Antibody Fv variants against a bacterial MarR family protein

A loop arginine, set between a proline and a glycine, is the most distinctive residue of the site on this bacterial MarR family protein. The surrounding loops and helices carry a mixture of charged, polar and aromatic side chains.

Target sequence: MSGRFRYRRVYDDASSADEARVLVDRVWPRGVRKEELDLTEWLREVAPSTELRQWYSHQPEKFAEFRRRYRAQLRAPDRRRAVEHLDELARRGDVVLLTATRDADHSQAAVLAEWLNERQP

Starting Fv: VH: EVQLVQSGAEVKKPGASVKVSCKASGYAFTEYDIHWVRQAPGQGLEWIGYILLVEGRITYARKFQGRVTMTADTSTSTVYMELSSLRSEDTAVYYCARLPTDDYDYDEYWGQGTLVTVSS VL: DVQVTQSPSSLSASVGDRVTITCRSSQSIGYSLDYINVSWYLHKPGKAPQLLIYETSVRFSGVPDRFSGSGSGTDFTLTISSLQPEDFATYYCQQKYGLFYTFGQGTKVEIK

All structures and changes in binding come from computational prediction, and none is measured experimentally. Binder residues are marked HC (heavy chain) or LC (light chain), and unmarked residues belong to the target. Numbering runs sequentially along each chain and follows no antibody scheme. Each mutant is made from, and compared with, the best design so far, called the template.

Mutant 1. HC D102->V replaces an aspartate in CDR-H3 with a branched hydrophobic residue. The starting Fv has no reliably modelled position on the target, so the aspartate's partners are unknown. Predicted affinity falls. The mutant cannot be placed with confidence either, which leaves the result without a structural explanation.

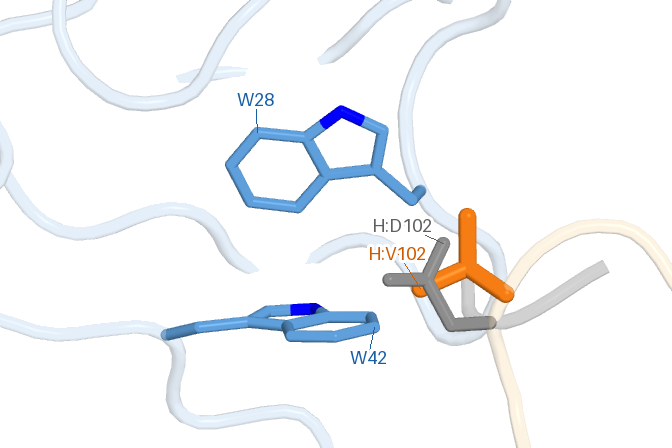
HC D102->V near target W28 and W42, with the old binder laid onto the new pose, the old side chain in gray, the new one in orange and target residues in blue. In every panel, a dashed line is a polar contact in that particular model; only those that persist from model to model count as bonds in the text.

Mutant 2. HC V54->P puts proline into CDR-H2, in place of a valine whose contacts are likewise undefined. The mutation lowers predicted affinity, and the starting Fv remains the template. Proline restricts the backbone and may distort the loop, but the docking is still too uncertain to tell.

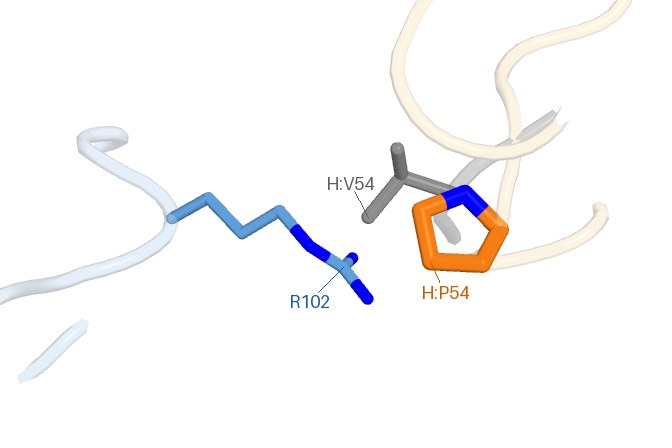
HC V54->P, shown with target R102.

Mutant 3. LC L99->E exchanges a CDR-L3 leucine, with no assignable partners, for glutamate. Predicted affinity rises sharply, and this mutant becomes the template. The Fv now takes a well-defined position, with LC E99 lying against G31, V32 and R33. An acidic side chain probably suits this arginine- and lysine-rich stretch better than leucine does, although the glutamate forms no salt bridge.

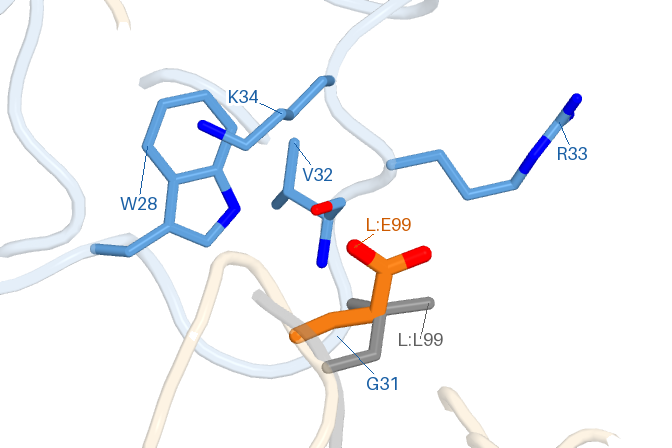
LC L99->E beside target W28, G31, V32, R33 and K34.

Mutant 4. HC Y106->D and LC Y35->S remove two tyrosines. The first, in CDR-H3, rests on Q54, while the second, in CDR-L1, lies against W42 and R44 and hydrogen bonds to R44. Together the mutations reduce predicted affinity, and neither is kept. HC D106 only grazes S57, and LC S35 has no consistent partner. The salt bridges from HC D102 to R30 and from LC D34 to K34 also disappear. Lost aromatic packing is a plausible cause, but the two effects cannot be separated.

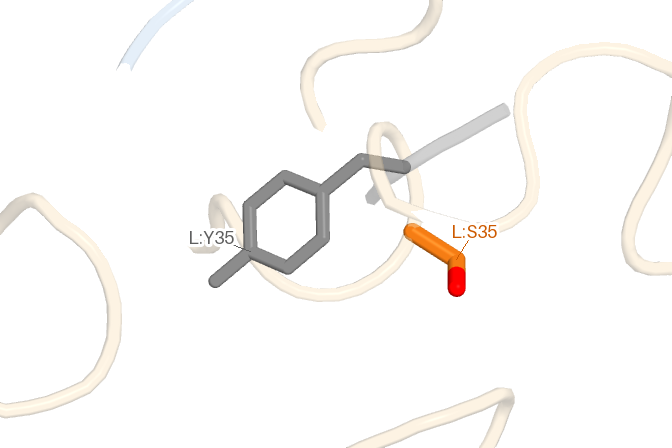
LC Y35->S, with the old binder laid onto the new pose and no target residue near enough to draw.

Mutant 5. HC D103->E and HC Y106->F are conservative changes in CDR-H3. In the template, the aspartate forms a salt bridge with R53 and touches H58, and the tyrosine contacts Q54. Predicted affinity rises, and both mutations are carried forward. HC E103 keeps the salt bridge, adds a hydrogen bond from its own backbone to R53, and hydrogen bonds to the backbone of R26 and V27, despite lying near the like-charged D25. HC F106 covers both R53 and Q54, while HC Y104 gains a hydrogen bond to Q108 and leaves R102. The richer network may explain the gain, though neither mutation can be credited alone.

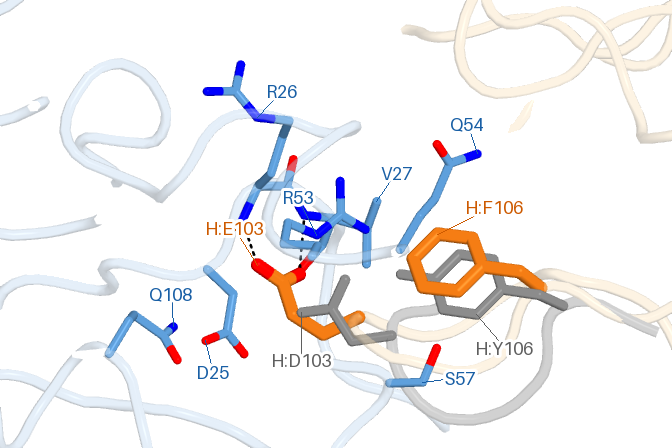
HC D103->E and HC Y106->F among target D25, R26, V27, R53, Q54, S57 and Q108.

Mutant 6. HC Y50->R and HC R57->Q alter two CDR-H2 residues that each touch G31 and hydrogen bond to its backbone. HC R57 also contacts Y11 and pairs with E36. A large fall in predicted affinity follows, so the template stands. HC R50 brings a positive charge close to R30, and HC Q57 holds on to G31 but loses Y11 and E36. Both the repulsion and the missing salt bridge could contribute.

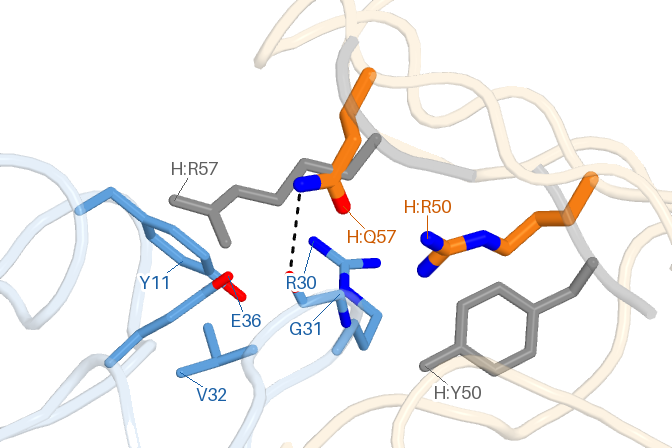
HC Y50->R and HC R57->Q with target Y11, R30, G31, V32 and E36.

Mutant 7. HC D102->Y and HC Y104->L both lie in CDR-H3. The aspartate forms a salt bridge with R30, and the tyrosine nestles among R53, Y56, S57, H58 and T101 while hydrogen bonding to Q108. Predicted affinity falls steeply, and the pair is dropped. HC Y102 lies against Y11, A100, T101 and R102 instead of R30. HC L104 keeps several of the tyrosine's neighbors and makes a backbone hydrogen bond with H58, but has no bond to Q108. The new contacts apparently cannot make up for the lost polar ones, although each mutation's share is unknown.

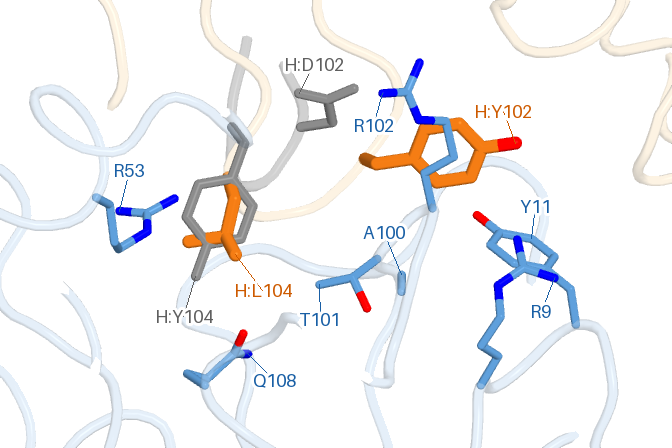
HC D102->Y and HC Y104->L with target R9, Y11, R53, A100, T101, R102 and Q108.

Mutant 8. HC R57->T shortens the CDR-H2 residue that reaches Y11, G31 and E36, and LC Y35->D replaces the CDR-L1 ring on W42 and R44. This combination is not retained, as predicted affinity falls far below that of the template. HC T57 touches only G31, LC D35 makes just glancing contact with W42 and R44, and LC L33 loses its hold on K34, L39 and E41. The shorter side chains probably loosen two separate parts of the interface at once.

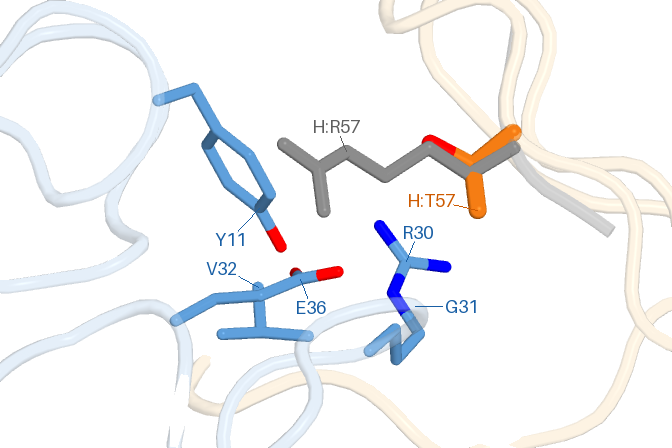
HC R57->T with target Y11, R30, G31, V32 and E36.

Mutant 9. LC E55->Y changes a CDR-L2 glutamate that touches V27, hydrogen bonds to T50 and forms a salt bridge with R53. The result is a steep fall in predicted affinity, and the glutamate stays. Tyrosine retains only the V27 contact. Farther away, HC D102 loses its salt bridge with R30, while new HC hydrogen bonds form to H58, R102 and Q108. The lost charge pairs seem to matter more than these additions.

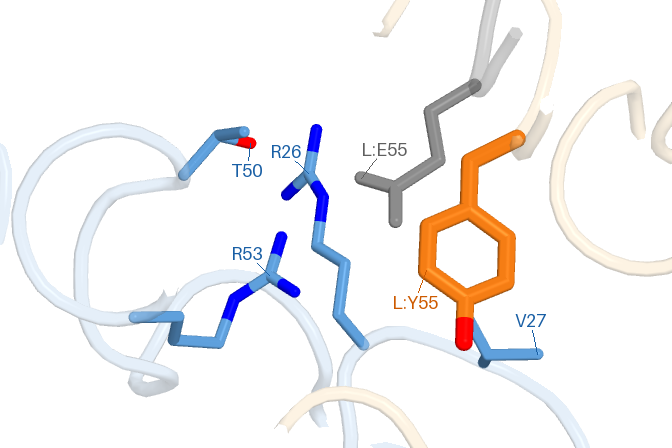
LC E55->Y near target R26, V27, T50 and R53.

Mutant 10. LC E55->W places a larger aromatic group at the same position, where glutamate engages V27, T50 and R53. Predicted affinity falls, though by less than with tyrosine, and the template is unchanged. Tryptophan lies against all three residues but makes neither the hydrogen bond nor the salt bridge. Taken together, the two substitutions suggest that packing only partly replaces a carboxylate here.

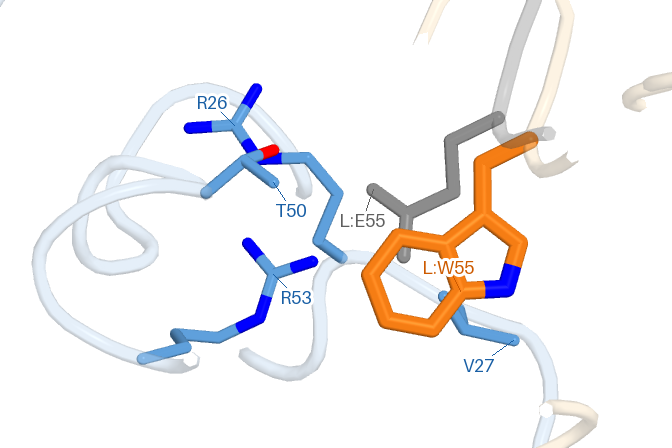
LC E55->W near target R26, V27, T50 and R53.

Mutant 11. HC E103->N neutralizes the CDR-H3 residue that pairs with R53, bonds to the backbone of R26 and V27, and sits close to D25. Predicted affinity is essentially unchanged, and the template keeps glutamate. Asparagine preserves the hydrogen bonds while shedding both the salt bridge and the like-charge contact with D25. The hydrogen bonds may be what counts, or the lost attraction and the relieved repulsion may cancel.

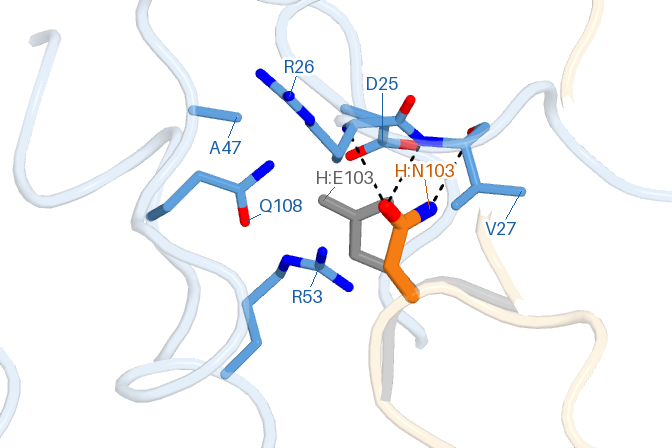
HC E103->N among target D25, R26, V27, A47, R53 and Q108.

Mutant 12. HC D33->Q substitutes a neutral amide for the CDR-H1 aspartate that forms a salt bridge with R30. Predicted affinity falls sharply, and the mutation is discarded. Glutamine still touches R30 but cannot balance its charge. Other contacts shift too, with HC R57 leaving Y11 and HC E103 losing its backbone hydrogen bond to R53. As a single mutation, this points to an important role for the charge pair with R30.

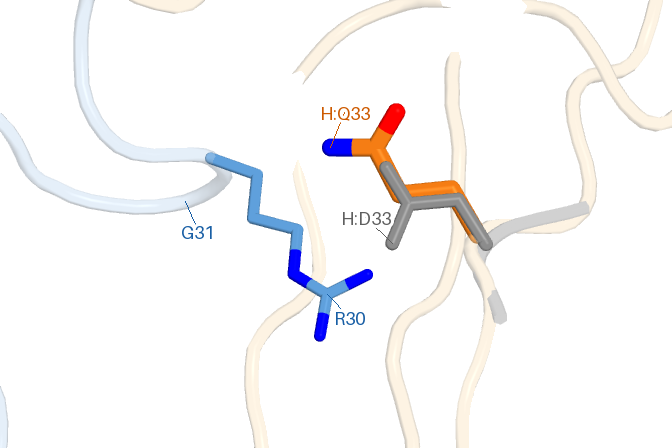
HC D33->Q beside target R30 and G31.

Mutant 13. HC Y104->F removes the hydroxyl from the CDR-H3 tyrosine that hydrogen bonds to Q108 and sits among R53, Y56, S57, H58 and T101. Without it, predicted affinity falls, so tyrosine is retained. Phenylalanine keeps those neighbors and also meets F66 and S107, but touches Q108 without bonding to it. This pocket appears to reward the polar group more than extra nonpolar contact.

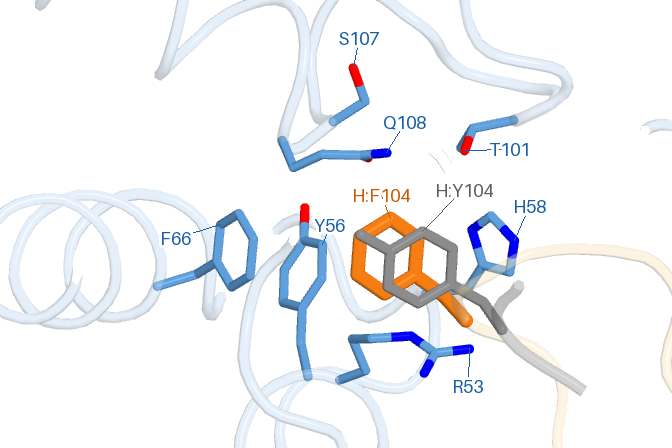
HC Y104->F with target R53, Y56, H58, F66, T101, S107 and Q108.

Mutant 14. LC Y35->V changes only the CDR-L1 tyrosine, which rests on W42 and R44 and hydrogen bonds to the latter. Predicted affinity falls, leaving the template as it is. Valine reaches R44 but loses W42 and the hydrogen bond, presumably because it is too short to span both residues and has no polar tip.

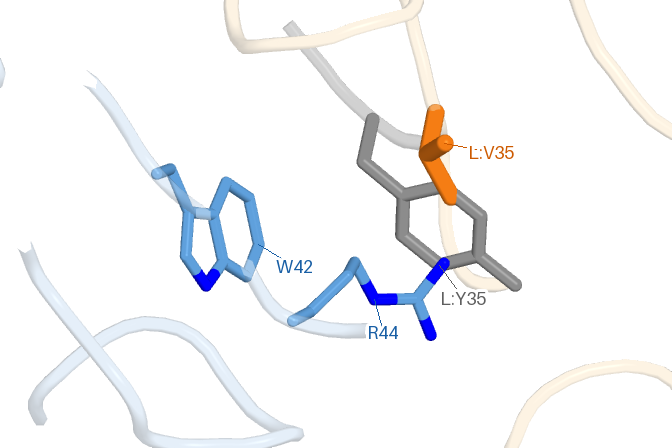
LC Y35->V beside target W42 and R44.

Mutant 15. LC Y35->L puts a longer aliphatic side chain in place of the same tyrosine on W42 and R44. Here too predicted affinity falls, and the mutation is set aside. Leucine finds no lasting contact with the target, and nearby LC L33 loses K34, L39 and E41. Hydrophobicity alone thus seems insufficient, perhaps because tryptophan and arginine both pack well against a flat ring.

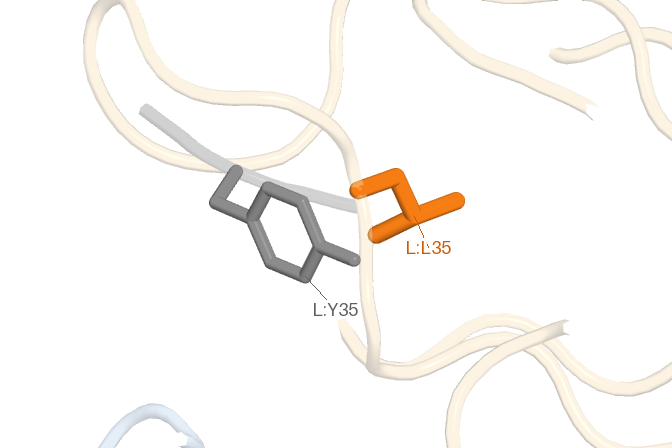
LC Y35->L, with the old binder laid onto the new pose and no target residue within drawing distance.

Mutant 16. LC E99->D shortens the CDR-L3 acid, which touches V32 and R33 in the current template. Predicted affinity holds about level, and glutamate is kept. Aspartate instead lies against G31 and hydrogen bonds to its backbone. Either acid apparently suits this loop, each through its own contacts.

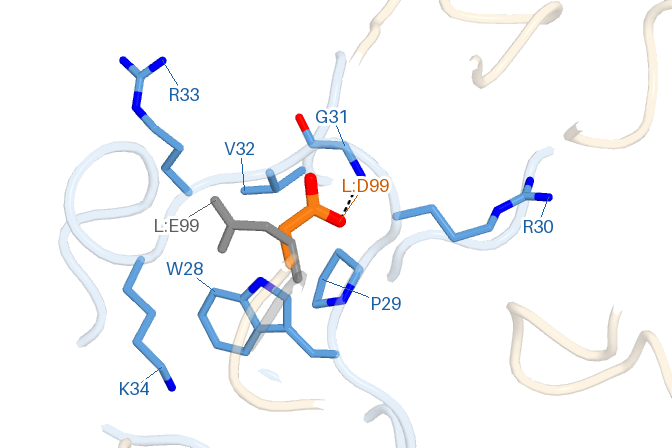
LC E99->D alongside target residues W28 through K34.

Mutant 17. LC N37->D adds a negative charge in CDR-L1, where asparagine only brushes V27. Predicted affinity rises, and the mutant becomes the template. Aspartate forms salt bridges with both R26 and R44, and LC E55 gains contact with R26. Since the side chain hardly changes in size, charge complementarity is the likely reason.

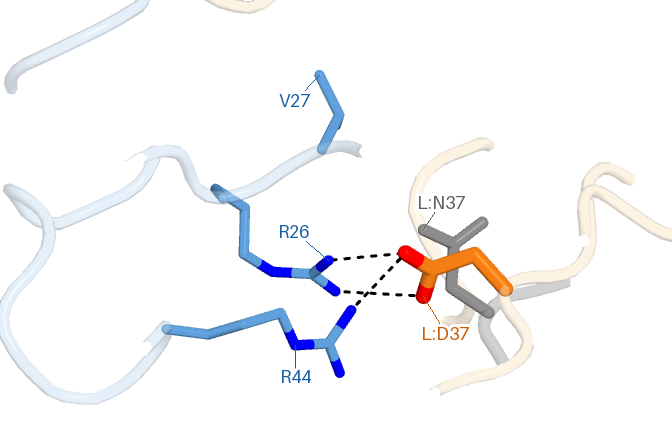
LC N37->D with target R26, V27 and R44.

Mutant 17 is the best design overall, carrying HC D103->E, HC Y106->F, LC N37->D and LC L99->E. Its interface is modelled with confidence, and its predicted affinity is far above that of the starting Fv.

Final Fv: VH: EVQLVQSGAEVKKPGASVKVSCKASGYAFTEYDIHWVRQAPGQGLEWIGYILLVEGRITYARKFQGRVTMTADTSTSTVYMELSSLRSEDTAVYYCARLPTDEYDFDEYWGQGTLVTVSS VL: DVQVTQSPSSLSASVGDRVTITCRSSQSIGYSLDYIDVSWYLHKPGKAPQLLIYETSVRFSGVPDRFSGSGSGTDFTLTISSLQPEDFATYYCQQKYGEFYTFGQGTKVEIK

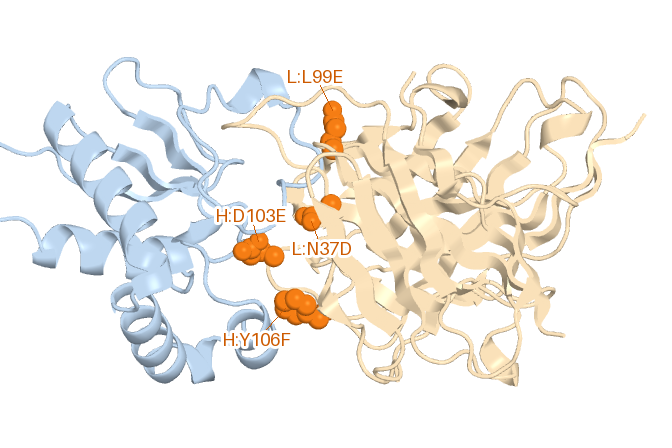
The whole final complex, with the target in pale blue, the binder in pale orange and side chains that differ from the start as orange spheres.

Against this target, the predictions favor acidic side chains placed at the site's arginines: HC D33 and probably HC D102 at R30, LC E55 at R53, and LC D37 between R26 and R44. At LC 99, beside G31 to R33, glutamate is strongly preferred to leucine, and aspartate serves about as well. HC 103 accepts glutamate or asparagine, both of which hydrogen bond to the backbone of R26 and V27.

The predictions also favor tyrosine at HC 104, where the hydroxyl reaches Q108, and at LC 35, where the ring spans W42 and R44. HC Y50 and HC R57 around G31, and HC F106 on R53 and Q54, belong to the preferred interface, although their support comes only from double mutants. The changes to avoid are removing the charge at HC 33 or LC 55, trading either favored tyrosine for a smaller or purely nonpolar residue and, less certainly, shortening HC R57 or bringing a positive charge close to R30.